The target is a zinc finger CGNR domain-containing protein from Jiangella: MTPPCCNGIVHFNHYSDEGAQLAAAVVNTRLDSPADIVALAAEHYLLLEHAPTDDDVAGLRRWRAALAGVVDAPTPEARIEALNRLLARGTAHPRISLHNGPPHVHFRPDDVPPERQFAAITAFGLAWFLTQRGLHRLARCAADDCTIAFADVTRNGRQRYCSPRCANRAAVRRHRARPSAP

The starting design is a 64-residue minibinder: MDIIEKISKMDLDELADFVKEAAEMDFDKLKQLIDELVSKNKLSKEQRKTIYAALYAYIFSKQK

In silico complex, binder last:
């Protein structure tokens, strides 16, 4: 049987695309206040264990920069090195938790600040995703004037744009740029 | 109509009130119910956001 945690709202599935998707979302978020952390967690179904503080905002902004370093790594080797630094900073030894559900393995202590929750989930989730699905599957949108980071969860692994909207804009621009037939 | 179907038809204000009241009554049971709703794909994106906002309000209030 597949593990029961794949769709749970109250505990995160570390062995799925969800951690990588959250990592990209962190990169894309302004993070101006604790409310932004709550909104980000809610959007990605991460149950926060403590109310975010201004210290969490500052910490998560620093973590966002570290995540962006993985997105923007210039070579596969640099990306692996950046991922290993994320793992060292963001995770702790594996342990069994009963917090918020059935027994499960996670890579941080229970009852940690929101910044620590995000760090562990995104570090492990991104490392798992990229090693399972392909190191190339983390990128910025190819559309002009767009800097959105994304994790490519498509079957073929050839996603170029962060969204159908950006893909459609690029297609329309290519069509309009075609020379007119006489 | 079972409890899952009833919850899935609540408007957002009703849903927020339900989550707040249910959390005070039995938070662990509420979490199980929400997991079931999600697993059965019975919740819209807006309903999920509303549920999480109410859950956070409860959780954060307990940490004074």
């Amino acid at each position: 049987m597949t593990p029961p945690c794949c769709n749970g709202i109250v505990h995160f599935n570390h062995y799925s695309d969800e951690g990588a998707q959250l990592a990209a979302a962190v990169v894309n978020t302004r993070l101006d206040s604790p409310a932004d952390i709550v909104a980000l967690a809610a959007e990605h179904y991460l149950l926060l264990e403590h109310a975010p503080t201004d210290d969490d905002v500052a910490g998560l902004r620093r973590w966002r920069a570290a995540l962006a370093g993985v997105v923007d790594a210039p070579t596969p080797e640099a990306r692996i090195e950046a991922l290993n630094r994320l793992l060292a900073r963001g995770t702790a030894h594996p342990r069994i938790s009963l917090h918020n559900g059935p027994p499960h393995v996670h890579f941080r202590p229970d009852d940690v600040p929101p910044e620590r929750q995000f760090a562990a989930i995104t570090a492990f989730g991104l490392a798992w995703f990229l090693t399972q699905r392909g190191l190339h599957r983390l990128a910025r949108c190819a559309a002009d004037d767009c800097t959105i980071a994304f994790a490519d969860v498509t079957r073929n692994g050839r996603q170029r744009y962060c969204s159908p909207r950006c893909a459609n804009r690029a297609a329309v621009r290519r069509h309009r740029a075609r020379p007119s037939a006489p | 109509m079972d409890i899952i179907e009833k919850i899935s038809k609540m408007d957002l204000d009703e849903l927020a009130d339900f989550v707040k009241e249910a959390a005070e009554m039995d938070f662990d049971k509420l979490k199980q119910l929400i997991d079931e709703l999600v697993s059965k794909n019975k919740l819209s994106k807006e309903q999920r956001k509303t549920i999480y906002a109410a859950l956070y309000a409860y959780i954060f209030s307990k940490q004074k």

The target site centers on a loop from Tyr45 to Pro52, which includes the hydrophobic run Leu46, Leu47 and Leu48. It also takes in a helical stretch from Val38 to Glu43 and the loop residues His11, Phe12 and Asn100. All structures and binding outcomes here are computed, and none has been measured.

Y56N, in binder helix 4, greatly improves the modelled interface and becomes the working design. The starting binder has no reliable placement, whereas Asn56 hydrogen-bonds to the backbone of target Leu46 and Leu48 and rests against Leu47. A short amide probably fits this exposed backbone in a way that a bulky tyrosine cannot.

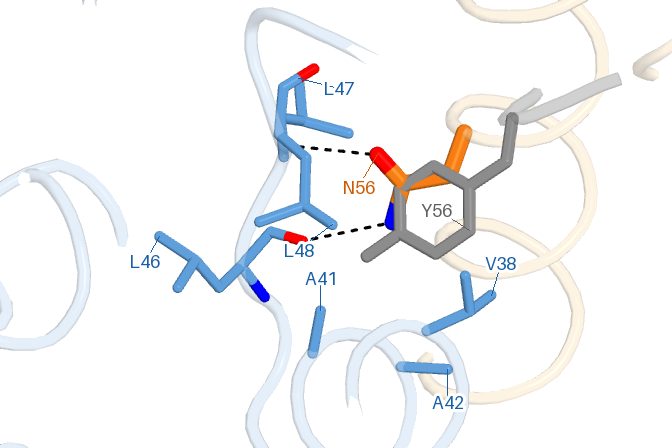
Y56N, with the old side chain in gray, the new one in orange, and target residues including Leu46, Leu47 and Leu48 in blue. Here and below, any dashes link polar atoms that lie close in one sampled model; only those that persist from model to model count as bonds in the text.

V38Y, in helix 3, is neutral by the score and is not kept. Binder Val38 has no consistent partner, and the tyrosine reaches target Phe12, but the extra contact brings no predicted benefit.

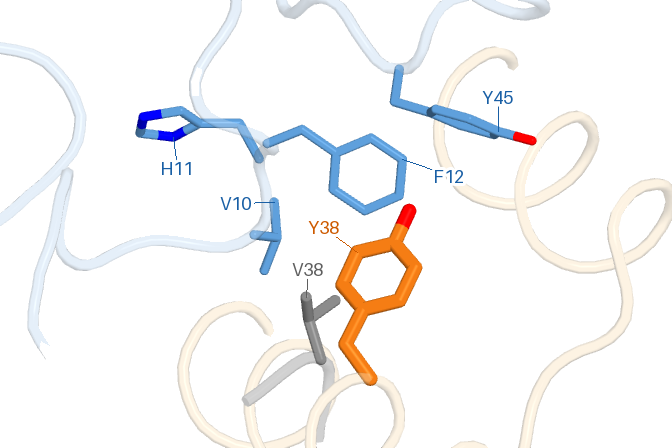
V38Y near target Val10, His11, Phe12 and Tyr45.

K31I, also in helix 3, leaves the prediction essentially unchanged, so the lysine stays. Lys31 lies against target Leu47 and Asn100, while isoleucine only grazes these and a few neighbors. Binder Lys49 also loses target Ala42, suggesting that neither lysine's packing is decisive here.

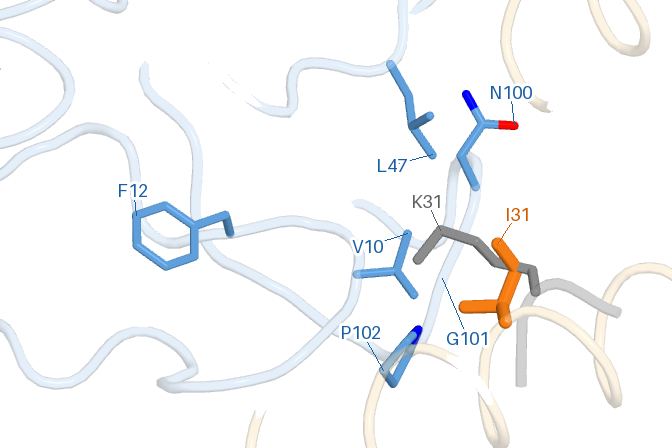
K31I near target Val10, Leu47 and Asn100.

D35Y+Y52M+L55Y+Q63V is strongly disfavored by the calculation. In the working design, Tyr52 and Leu55 of helix 4 cover target Leu47, Tyr52 also meets target Tyr45, and Gln63 in the tail hydrogen-bonds to target His50 and the backbone of Glu49 and Ala51. Binder Asp35 only brushes target Pro102. The variant has no dependable pose, perhaps because the packing around Leu47 is disturbed, although no single substitution can be blamed.

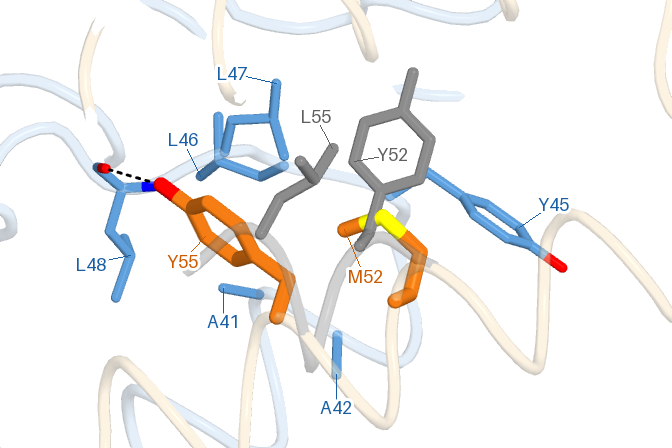
Y52M and L55Y beside target Tyr45 through Leu48.

The predicted effect of K45R+I59L+F60Y+Q63M is sharply negative. Beforehand, binder Lys45 skims target Tyr45, Ile59 sits on target Leu47, and Phe60 nestles among target Val38, Leu48, His50, Ala51 and Pro52. Afterward, the binder cannot be placed reliably. Methionine lacks the hydrogen-bonding amide of Gln63, but the conservative changes in helix 4 may matter as well.

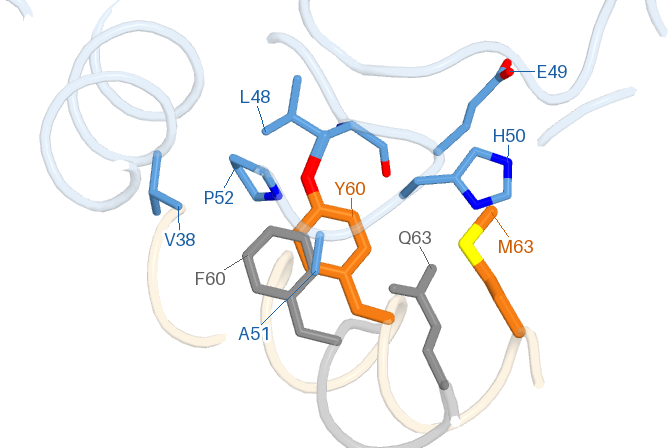
F60Y and Q63M with target Val38 and Leu48 through Pro52.

With F27E+D35N+R48H+L55Y, the modelled interface deteriorates severely, and no trustworthy pose remains. Binder Phe27 and Asp35 make only marginal contacts in the working design, whereas Arg48 leans on target Tyr45 and Leu55 on target Leu47. L55Y has now appeared in two variants without a stable placement, so the ring may crowd Leu47, but it is never tested alone.

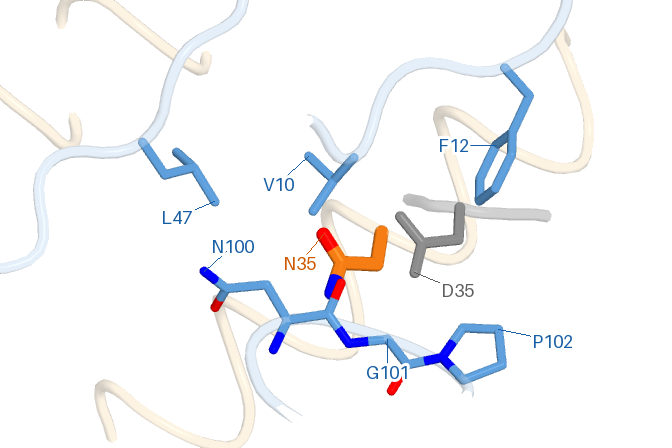
D35N near target Val10, Asn100 and Pro102.

Q63R makes little difference to the calculation and is set aside. Arginine gives up the glutamine's hydrogen bonds for glancing contacts with target Glu49 and Asp111, and binder Lys49 again leaves target Ala42. The hydrogen bonds from the tail therefore appear dispensable.

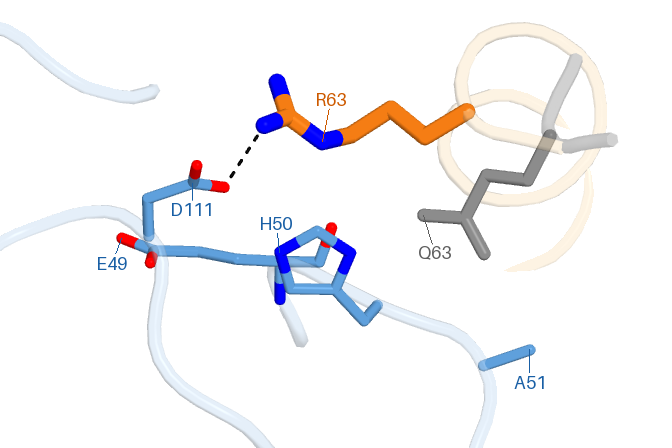
Q63R with target Glu49, His50, Ala51 and Asp111.

I59E is inferior by the score. Isoleucine packs against target Leu47, while glutamate abandons that contact and scarcely reaches target Leu48. A carboxylate is probably a poor match for this leucine-rich surface.

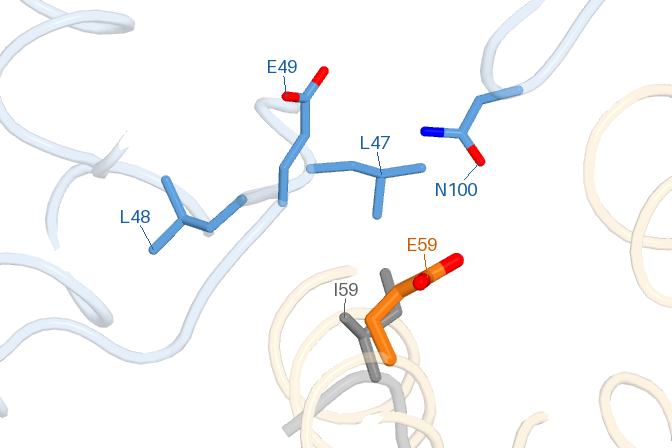
I59E beside target Leu47, Leu48 and Glu49.

Y52R has a large negative predicted effect. The binder's ring spans target Tyr45 and Leu47, and replacing it is enough to leave the binder without a credible pose. A flexible, charged chain presumably cannot stand in for a broad aromatic face on this patch.

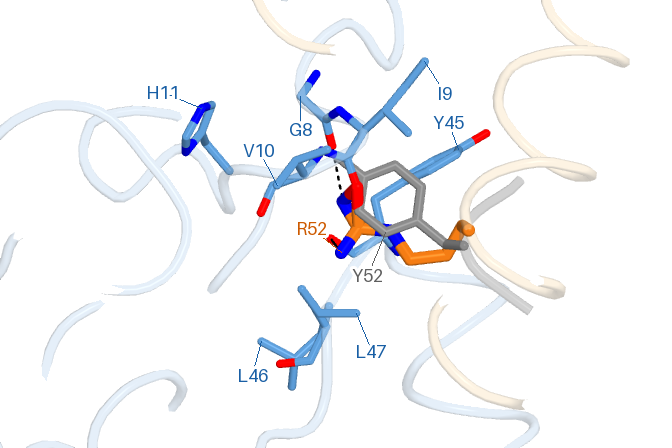
Y52R with target Val10, Tyr45, Leu46 and Leu47.

The calculation disfavors R48K+F60Y+Q63R. Lys48 retains the contact with target Tyr45, but Tyr60 loses target Leu48, His50 and Ala51 while picking up Pro34. Arg63 merely rests on target Ala51, binder Ile59 gains target His50, and binder Lys49 loses target Ala42. Since Q63R alone is neutral, the displaced ring at position 60 is a plausible but unproven cause.

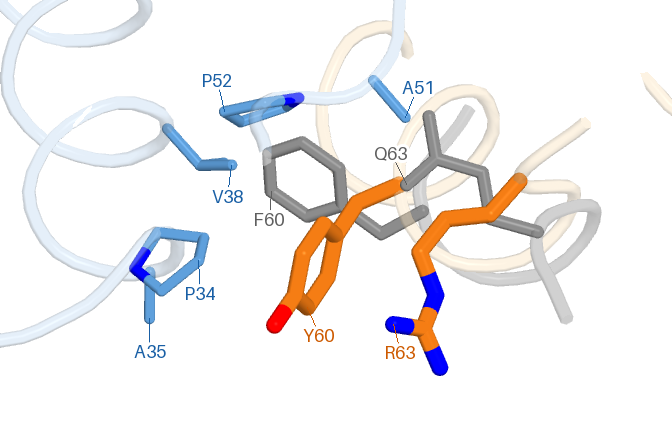
F60Y and Q63R near target Pro34, Val38, Ala51 and Pro52, with the old binder laid onto the new pose.

Under K45I+Y52F+F60V, the modelled interface deteriorates. Binder position 45 still only grazes target Tyr45, and Phe52 keeps the tyrosine's partners while adding target Leu46. Val60, however, holds only target Ala51 out of the broad patch that Phe60 covers, and binder Lys49 loses target Ala42. The lost packing may outweigh the gain, and the working design still carries Y56N alone.

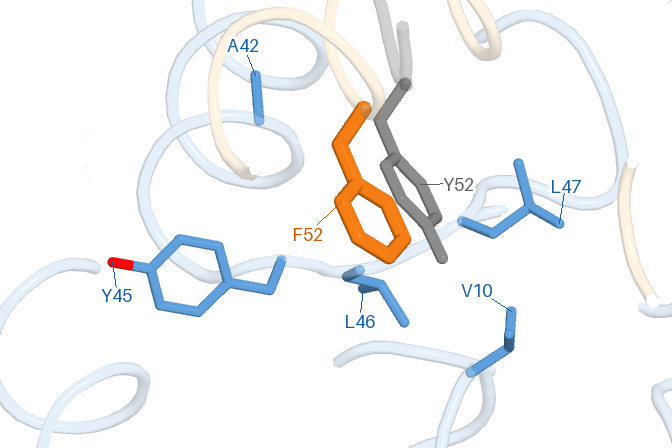
Y52F beside target Tyr45, Leu46 and Leu47.

V19A+R48M+Y52F is favored by the calculation and becomes the working design. Met48 keeps target Tyr45 and adds Phe12, while Phe52 adds target Phe12 and Ala42 to Tyr45 and Leu47. Position 19, in helix 2, has no steady contact before or after.

In helix 3, binder Asp35 gains packing and a backbone hydrogen bond with target Val10, binder Val38 reaches target Phe12, and Lys31 loosens from target Leu47. The less polar pair at 48 and 52 seems to suit the target's aromatic residues, though their separate contributions are unknown.

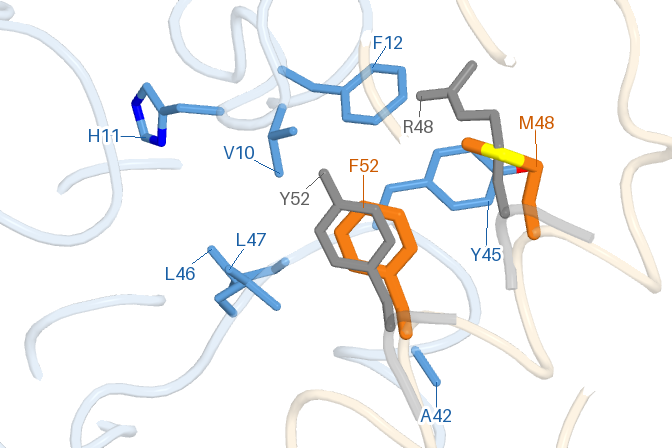
Y52F and R48M with target Phe12, Ala42, Tyr45 and Leu47.

D35F+K49W+F52Y+Q63H is far inferior by the score and yields no reliable pose. It removes the aspartate that bonds to target Val10 and the lysine now lying against target Glu43, and it alters both the central ring and the tail. Tyrosine at 52 supports a pose in earlier designs, so the new bulk at 35 and 49 is a reasonable suspect.

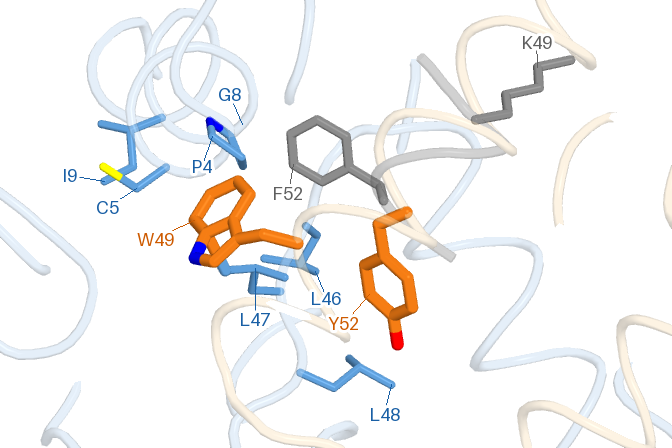
F52Y and K49W with target Ile9, Leu46, Leu47 and Leu48.

For K31Q+F52Y+I59T+F60V, the predicted effect is negative, and the pose shifts. Gln31 gains a hydrogen bond to the backbone of target Asn100, and binder Lys49 reaches target Tyr45. Against that, Tyr52 exchanges target Phe12 and Ala42 for Leu46, Thr59 moves from target Leu47 to His50, and Val60 retains only target Ala51. Binder Asp35 also parts from target Ile9 and Val10. The new contacts apparently do not repay the lost hydrophobic packing.

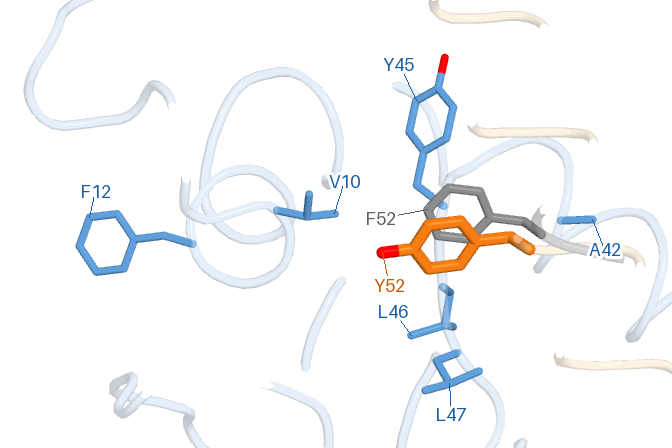
F52Y near target Phe12, Ala42, Tyr45 and Leu47.

V38I+N41G+A53L+Q63K is superior by the score and is carried forward. In helix 4, Leu53 packs against target Ala42, which alanine hardly reaches. Lys63 trades the glutamine's hydrogen bonds for a salt bridge with target Asp111. Binder Ile38 loses steady contact with target Phe12 in this model, and loop position 41 has no regular partner either way. Better filling over Ala42 and the charge pair are both candidate explanations.

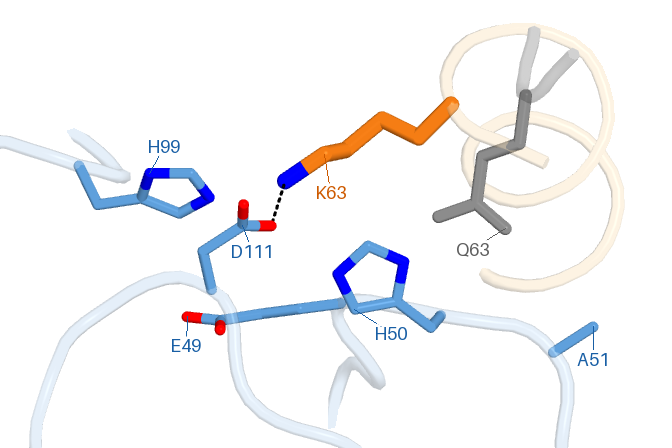
Q63K with target Glu49, His50, Ala51 and Asp111.

I59L is disfavored by the calculation. Binder Ile59 now touches target Leu47 and Glu49, and leucine keeps only Leu47. The two side chains are alike in size and hydrophobicity, so the preference probably reflects where they branch.

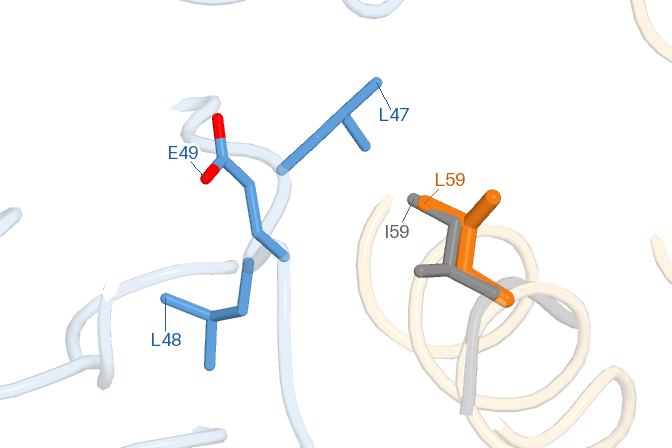
I59L beside target Leu47, Leu48 and Glu49.

With D35S+L55M+A57I+F60A, the modelled interface improves, and all four substitutions enter the working design. Met55 stays on target Leu47, and Ile57 gains a light touch on target Val38. Ser35 gives up target Val10 for a faint contact with His11, Ala60 only skims the patch that Phe60 fills, and the Lys63 salt bridge disappears.

Meanwhile, binder Lys31, Lys49 and Phe52 gain packing on target Leu47, Tyr45 and Leu46, respectively. The center may seat better at the expense of the edges, but the contacts do not fully explain the result. Despite the earlier variants carrying F60V, a large side chain at 60 is not required in this background.

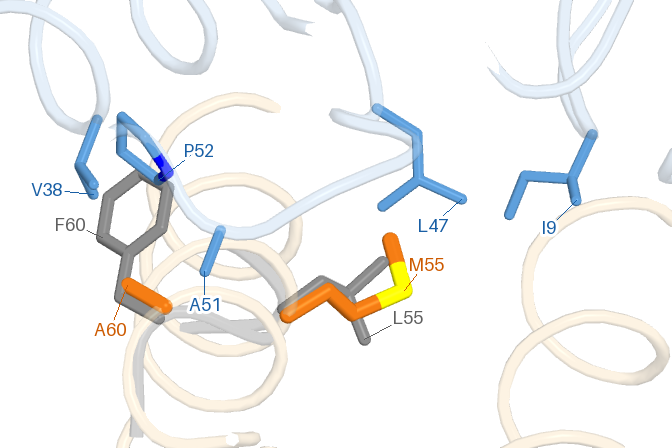
F60A and L55M near target Val38, Leu47, Ala51 and Pro52, with the old binder laid onto the new pose.

K31Y+I38F+F52D+L53W has a strongly negative predicted effect and leaves no dependable pose. In the working design, Lys31 hydrogen-bonds to target Asn100, Ile38 now contacts target Phe12, and Leu53 covers target Ala42. All three become bulky aromatics, while a carboxylate replaces the central Phe52. F52D is the likeliest cause by analogy with Y52R, although crowding could contribute.

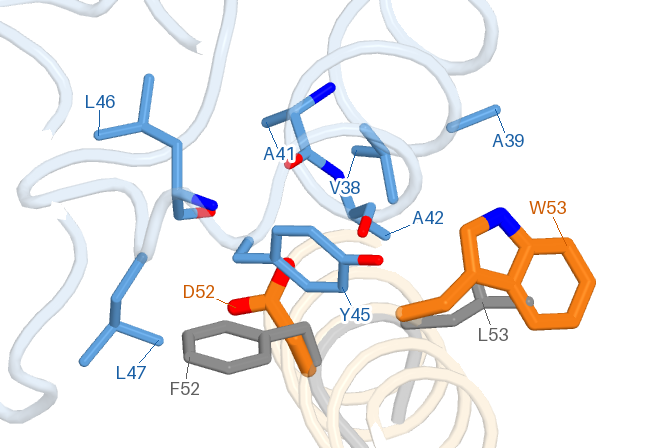
F52D and L53W near target Ala42, Tyr45 and Leu47, with the variant laid onto the earlier design's pose.

The best design overall is V19A+D35S+V38I+N41G+R48M+Y52F+A53L+L55M+Y56N+A57I+F60A+Q63K, which is far superior to the start by the score and has a confidently predicted interface. Its sequence is: MDIIEKISKMDLDELADFAKEAAEMDFDKLKQLISELISKGKLSKEQMKTIFLAMNIYIASKKK

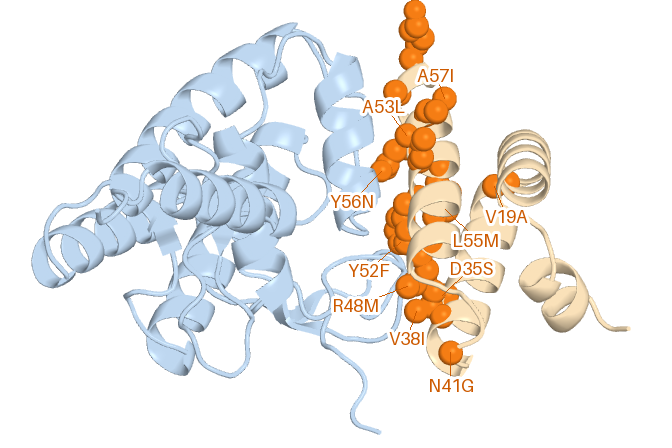
The final complex, with the target in pale blue, the binder in pale orange and side chains that differ from the start as orange spheres.

The predictions favor a binder helix laid along target Tyr45 to Leu48, with backbone hydrogen bonds set in hydrophobic packing. Single substitutions give the firmest evidence for three binder positions: asparagine at 56 to pair with the backbone of target Leu46 and Leu48, an aromatic ring at 52 across target Tyr45 and Leu47, and isoleucine at 59 against target Leu47.

Combined substitutions lend weaker support to phenylalanine as that ring, methionine at 48 against target Phe12 and Tyr45, and leucine at 53 over target Ala42. Leucine or methionine serves at 55. Around the rim, binder Lys49 forms a salt bridge with target Glu43, Lys31 hydrogen-bonds to target Asn100, and Ile38 and Lys45 rest on target Phe12 and Tyr45, though none is shown to be essential. The contacts at binder positions 35, 60 and 63 can be given up in a suitable background.

The calculations argue against tyrosine at 56, charge at 52, and glutamate or even leucine at 59. Less certainly, they also disfavor new aromatic bulk at 35, 49, 53 or 55.